The target is inosine-5'-monophosphate dehydrogenase from Archaea, possibly a single domain of it: METGVKAGDCMRRSLVTISEDASMYEAARVMTEAKVGGLLVTDSKKKIYAIMTDDDIVRKAVATKKMDLKVKDIASKPLVGVSASADINEAAKLMGQKNIKRLAVFDAGKIVGIMSERDIVRISPSLYDLIAEKEHLKQ

The starting binder is a nanobody, numbered sequentially along its chain: QVQLAESGGGLVQPGGSLRLSCSASGGSDDFLGEGWYRQAPGKQRELVASIFNIEPPETNYADSVKGRFTISRDNVEKRVYLEMNNLKPEDTAVYYCNANDNEDDYWGQGTQVTVSS

A model of the two together, with the target as the first chain:
């Protein structure tokens, strides 16, 4: 069931990154300054390999009182993503299947953006049910 | 610095098979994208096959090699392979391994593949 809207048309194109060795405080600062809820995590050679989210900070560091953790300790891997040419319903299905709310977006073998559940719902509110139903079924 | 090394090239008769291999040295060998390009004399370098190491993984092939060539990656050995079957004279070219980490592209020096009777 296609919407005609591509992931590349609704993604955030700015690649906001964070070092895997950064603190939770630095990660939160970068998210706040860039006004994003997800960061692409880089290793010591600046290779992108994971995503870290504001939800990760809340659930894995703050709620557990483990604020001394580093980005590498809580980041999600492997990267989950969709092609920039994919319809956003494909992105919504993947989010539901993987129980995640953010995806990398790639084009021509390169990561070109991040797309969130919010980006999809803003364009097509009906796809929220697809994402939420998959999470519910994974209980 | 990262250096890529190809192996497995050579001379083969039409209809034959070759397996190219690529390894990285001098740095990390965990890349987001890896692939094979080729360049015949007087032609532009063209994509042959690529693999993007994301979940789910994505592979791409040039139309001219679909069904005959297979790209794969050994995640334990950190090597990329190109299995070439039913080789044709038009497959004659220098084959280059490529890898990228979103910031930089890396290239091997190339290995010659010649398909001739």
């Amino acid at each position: 069931m296609e919407t005609g809207v591509k992931a590349g048309d609704c993604m955030r194109r700015s690649l906001v990154t964070i070092s895997e060795d950064a603190s939770m405080y630095e990660a939160a600062r970068v998210m706040t300054e860039a006004k994003v809820g997800g960061l692409l995590v880089t290793d010591s050679k600046k290779k992108i390999y994971a995503i870290m989210t504001d939800d990760d900070i809340v659930r894995k560091a703050v709620a557990t009182k483990k604020m001394d953790l580093k980005v590498k300790d809580i980041a999600s891997k492997p990267l989950v993503g969709v092609s920039a040419s994919a319809d956003i319903n494909e992105a919504a299905k993947l989010m539901g299947q993987k129980n995640i709310k953010r995806l990398a977006v790639f084009d021509a073998g390169k990561i070109v953006g991040i797309m969130s559940e919010r980006d999809i719902v803003r364009i097509s509110p009906s796809l929220y049910d697809l994402i939420a139903e998959k999470e519910h079924l994974k209980q | 610095q990262v250096q890529l090394a190809e192996s497995g090239g050579g001379l083969v008769q039409p209809g034959g098979s070759l397996r190219l291999s690529c390894s990285a040295s001098g740095g990390s060998d965990d890349f987001l994208g890896e692939g094979w390009y080729r360049q015949a004399p007087g032609k532009q370098r063209e994509l042959v096959a690529s693999i993007f190491n994301i979940e789910p993984p994505e592979t791409n092939y040039a139309d001219s090699v679909k069904g005959r060539f297979t790209i794969s990656r050994d995640n334990v050995e950190k090597r990329v392979y190109l299995e070439m079957n039913n080789l044709k004279p038009e497959d004659t070219a220098v084959y280059y391994c490529n890898a990228n980490d979103n910031e930089d592209d890396y290239w091997g020096q190339g290995t010659q593949v010649t398909v001739s009777s």

Every structure and every verdict on binding here comes from computer prediction, not from measurement.

Do P56V and P57V make the nanobody a weaker binder? Yes, it is predicted to be weaker. Two rigid CDR2 prolines become valines, which probably loosens the loop. Neither the starting design nor this variant is placed reliably on the target, so no contacts explain the drop.

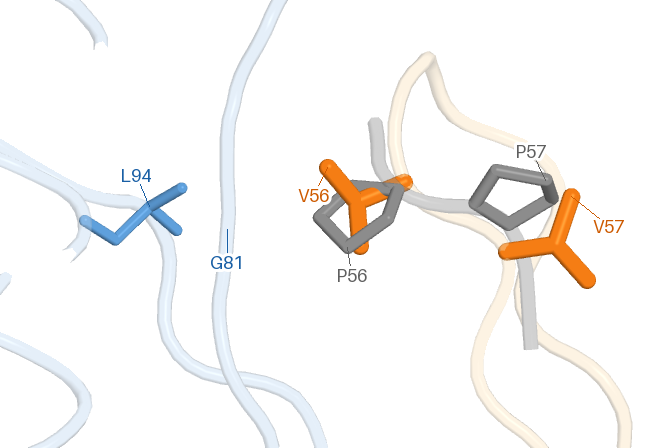
P56V and P57V near target Gly81 and Leu94, with old side chains in gray, new ones in orange and target residues in blue. These views use one predicted model apiece and draw its polar contacts as dashes; only those that persist from model to model count as bonds in the text.

Suppose we introduce D30R and D101Y: what happens to binding? Predicted binding decreases. Aspartates in CDR1 and CDR3 give way to a positive arginine and an aromatic tyrosine, but the binder still finds no settled position.

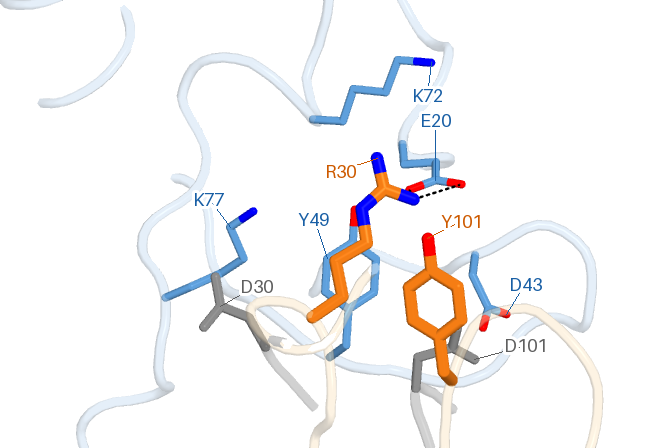
D30R and D101Y, with the old binder laid onto the new pose, near target Glu20, Asp43, Tyr49, Lys72 and Lys77.

In which direction do F31W and N102I push binding? Downward, by prediction. CDR1 gains a larger ring and CDR3 trades a polar amide for a hydrophobic branch, with no dependable contact before or after.

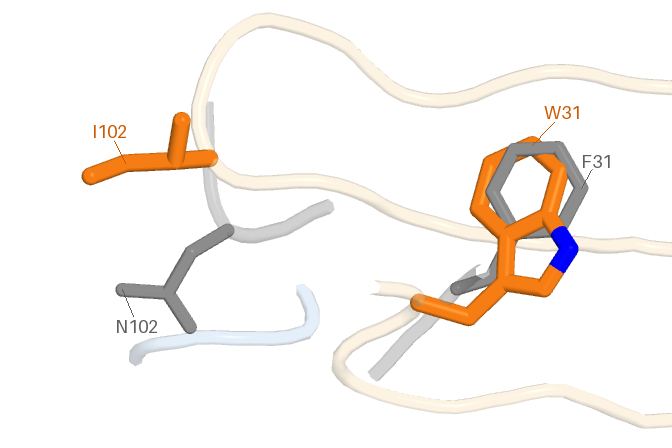
F31W and N102I, with the old binder laid onto the new pose and no target residue close enough to draw.

Might G27Y and D29Q weaken binding? Yes, the variant is expected to bind less well. CDR1 loses a flexible glycine and a negative charge, and how it meets the target remains uncertain.

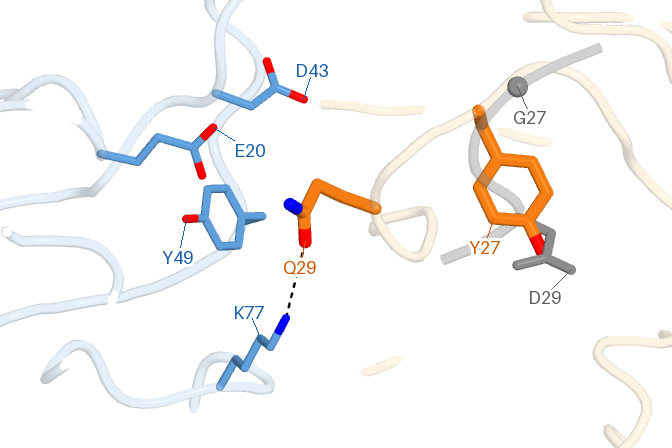
G27Y and D29Q, with the old binder laid onto the new pose, near target Glu20, Asp43, Tyr49 and Lys77.

What happens with D30E and N102Y? Computed binding decreases. The CDR1 acid grows longer and the CDR3 amide becomes a bulky ring, without producing a credible interface.

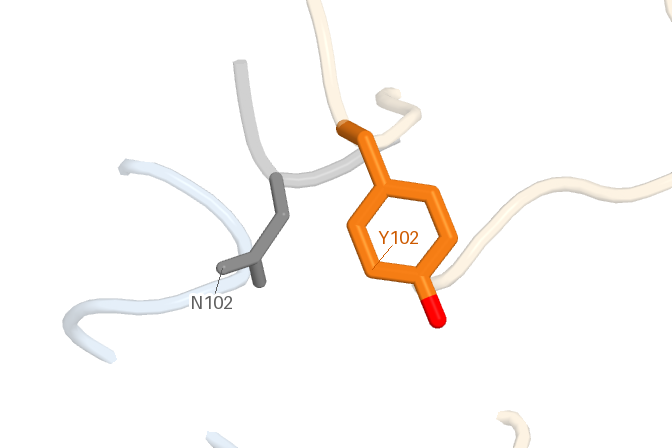
N102Y, with the old binder laid onto the new pose and no target residue close enough to draw.

Which way do I54V and P56F move binding? Downward, in the prediction. These changes shorten one hydrophobic CDR2 side chain and replace a proline with an aromatic one. The docking is too uncertain to show why this hurts.

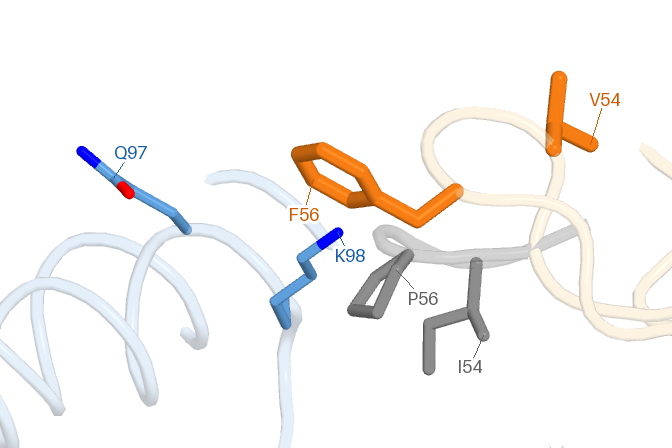
I54V and P56F, with the old binder laid onto the new pose, near target Gln97 and Lys98.

Is the binder weaker with F31W and I54W? Yes, it is modelled as weaker. Tryptophans in CDR1 and CDR2 offer more surface to bury, yet neither finds a definite partner. The starting design remains the baseline.

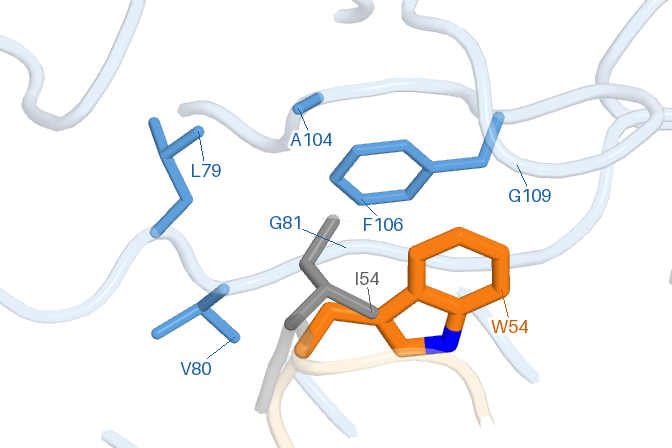
I54W with target Leu79, Val80, Gly81, Ala104, Phe106 and Gly109.

If we introduce E58G and D101N, what happens? Predicted binding increases, and this variant becomes the baseline. The binder now takes a defined position, with Asn101 in CDR3 resting against target Lys47 and Gly58 in CDR2 grazing target Phe106.

Both changes remove a negative charge, but simple electrostatics is a poor explanation, since an aspartate might be expected to suit a lysine neighbor. Glycine may give CDR2 room, or the amide may fit the target's loop better. The pair does not separate these possibilities.

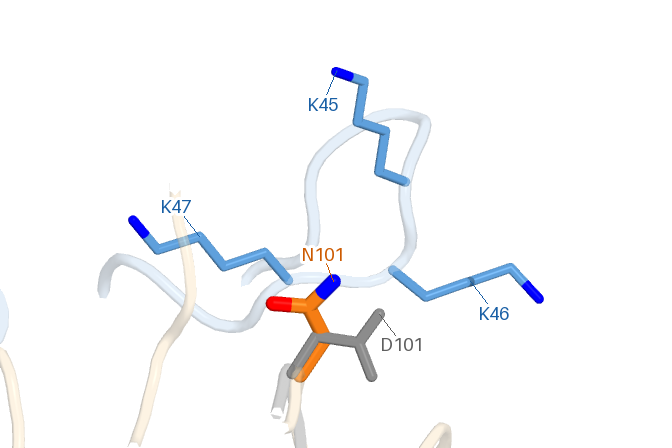
D101N with target Lys45, Lys46 and Lys47.

In which direction do S50N and N100E push binding? Sharply downward, by prediction, and the defined pose is lost. In the baseline, Ser50 in CDR2 only brushes target Ala108 and Gly109. Asn100 in CDR3 hydrogen-bonds to the Gly109 backbone and lies against target Lys110. Glutamate is longer and lacks the amide's hydrogen-bond donor, so it may spoil that fit despite the nearby positive charge.

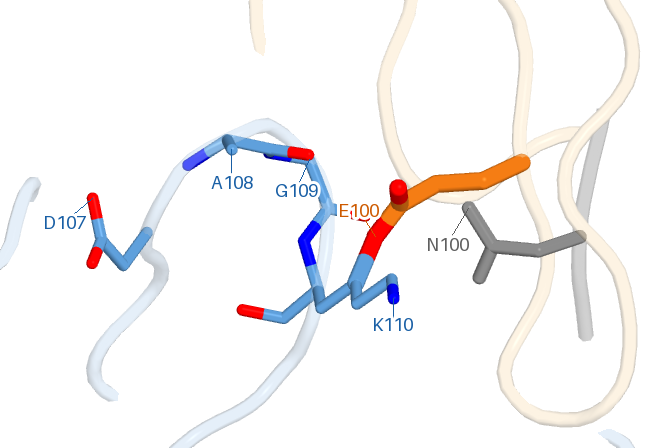
N100E with target Asp107, Ala108, Gly109 and Lys110.

Do E103I and D105Y make it a weaker binder? Yes, much weaker in the prediction, with no reliable placement. In the baseline's CDR3, Glu103 skims target Lys46 and Asp105 forms a salt bridge with target Lys110. Neither replacement can pair with a lysine's charge, and losing the salt bridge is the likelier cost.

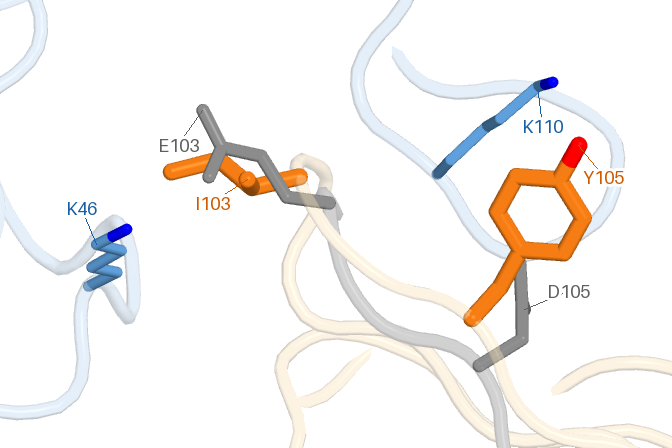
E103I and D105Y with target Lys46 and Lys110.

What becomes of binding with I54P and N101D? Computed binding falls steeply, and the pose becomes uncertain. Binder Ile54 sits on target Leu79, Gly81 and Phe106, a nonpolar patch that proline would probably cover less well while also constraining CDR2. N101D restores the original aspartate where asparagine meets target Lys47. Either change could be responsible.

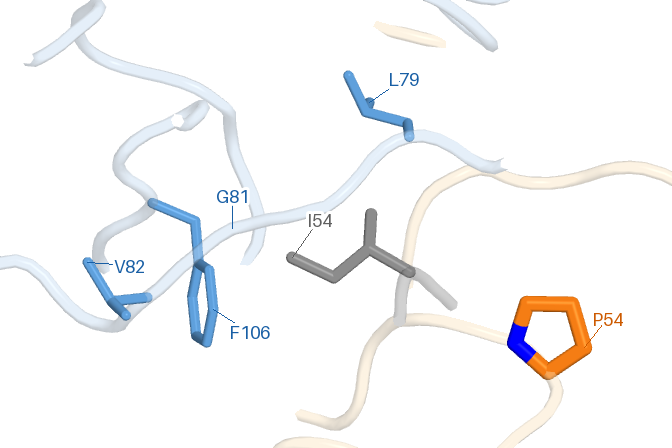
I54P, with the variant laid onto the earlier design's pose, near target Leu79, Gly81, Val82 and Phe106.

Where do S50T and F52Y take binding? Nowhere much: predicted binding stays about the same, and the baseline is kept. Thr50 leans on target Gly109, where serine only brushed it and Ala108. Tyr52 keeps phenylalanine's contacts with target Phe106 and Gly109 but loses the one with Lys110. These small CDR2 gains and losses may cancel.

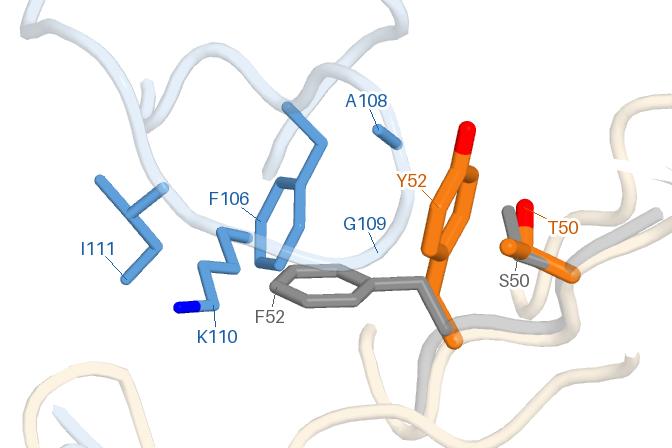
S50T and F52Y with target Phe106, Ala108, Gly109, Lys110 and Ile111.

Would L32A and P56I weaken the binder? Yes, it is predicted to be weaker and no longer docks convincingly. Leu32 in CDR1 lies against target Ile111, which alanine is probably too short to reach. Pro56 in CDR2 meets Leu94 on a target helix. Isoleucine is also hydrophobic, but may not preserve the loop's shape.

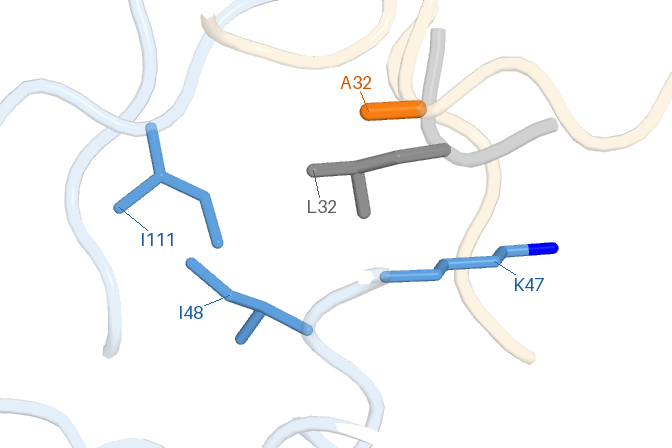
L32A with target Lys47, Ile48 and Ile111.

Suppose we make S50N and F52L: what happens? Predicted binding increases greatly, and this variant is the new baseline. Asn50 presses against target Gly109, where serine made only a glancing contact. Leu52 holds on to target Phe106 and Gly109 and gives up Lys110.

The contacts resemble those of the threonine and tyrosine variant, so they do not explain the size of the gain. A smaller, more flexible leucine may simply seat better than a ring. Because Asn50 is tolerated here, N100E looks the likelier cause of the earlier drop involving S50N.

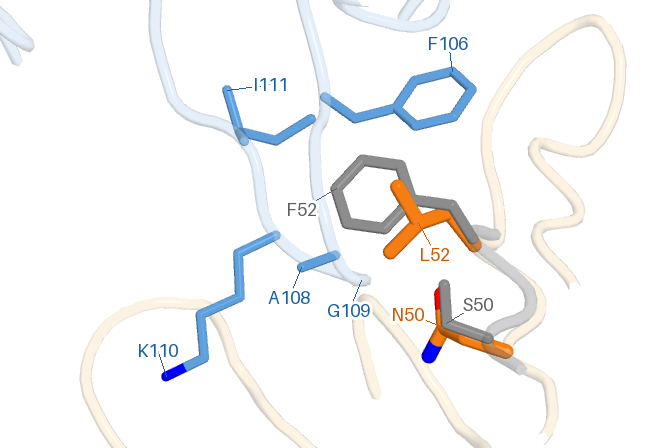
S50N and F52L with target Phe106, Ala108, Gly109, Lys110 and Ile111.

In which direction do N102S and D104R push binding? Far downward, in the prediction, leaving no dependable pose. Asn102 in CDR3 nestles against target Ile48 and Ile111, hydrogen-bonds to the Ile111 backbone, and bonds through its own backbone to target Lys110. Serine may be too short to sustain that network. Binder Asp104 just reaches target Lys46, so arginine there could also be repelled by the lysine-rich loop.

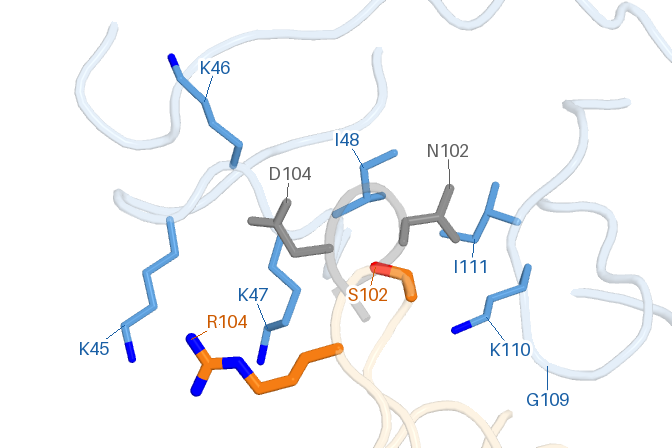
N102S and D104R with target Lys45, Lys46, Lys47, Ile48, Gly109, Lys110 and Ile111.

Do N50S and P57V make it a weaker binder? No, it is predicted to be stronger, and both changes are kept. The restored Ser50 now hydrogen-bonds to the backbone of target Gly109, which asparagine only rested against. Binder position 57 has no lasting target contact as either proline or valine, so any effect there is probably indirect.

Framework Asn60 also gains a contact with target Phe106 and a hydrogen bond to the backbone of target Ala108, suggesting that the binder has shifted slightly. That serine does well here points to F52L as the source of the previous gain, though no variant tests it alone.

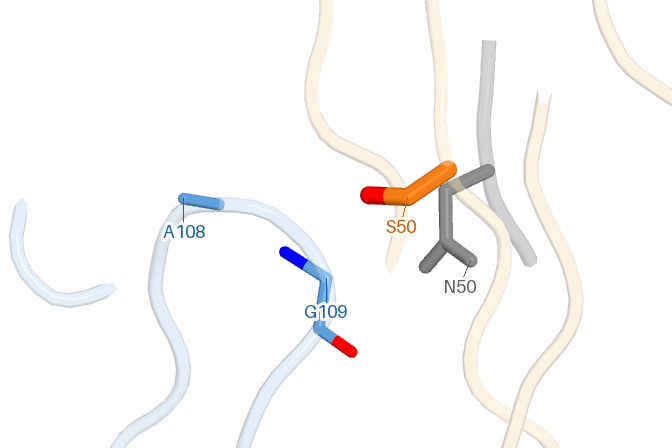
N50S with target Ala108 and Gly109.

Which design is best overall? This last variant, which carries F52L, P57V, E58G and D101N. It is predicted to bind far better than the starting design, through a confidently modelled interface: QVQLAESGGGLVQPGGSLRLSCSASGGSDDFLGEGWYRQAPGKQRELVASILNIEPVGTNYADSVKGRFTISRDNVEKRVYLEMNNLKPEDTAVYYCNANNNEDDYWGQGTQVTVSS

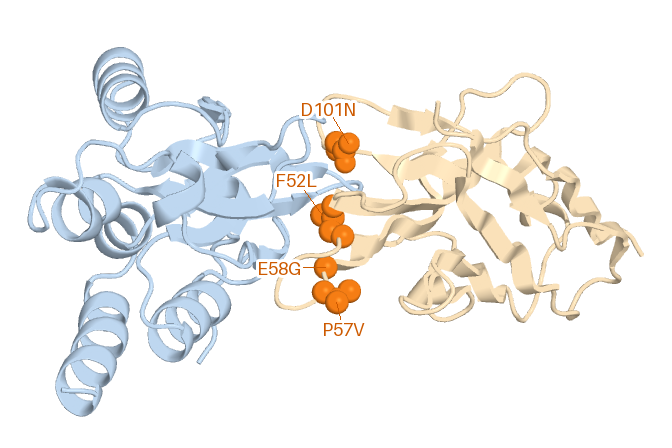
The final complex, with the target in pale blue, the binder in pale orange and side chains that differ from the start as orange spheres.

What does this target want from a binder? The predictions favor medium-sized hydrophobic side chains in CDR2, with Leu52 on target Phe106 and Gly109, Ile54 on Leu79, Gly81 and Phe106, and Pro56 on Leu94. Framework Leu47 adds packing against target Ala108.

They also favor compact, neutral polar side chains that bond to the target's backbone. Binder Ser50, Asn60 and Asn100 converge on Gly109, while Asn101 reaches Lys45 and Asn102 reaches Ile111. Acidic residues suit the surrounding target lysines, with binder Asp30 pairing with Lys47, Asp105 with Lys110 and Glu55 with Lys98. Glu55 also makes backbone-to-backbone bonds with target Leu79 and Gly81.

The predictions argue against replacing binder Ile54, Pro56 or Asn102, putting acids at 100 or 101, shortening Leu32, or trading the CDR3 acids for hydrophobic or positive side chains. Since every variant changes a pair of residues, each of these warnings about a single position is an inference.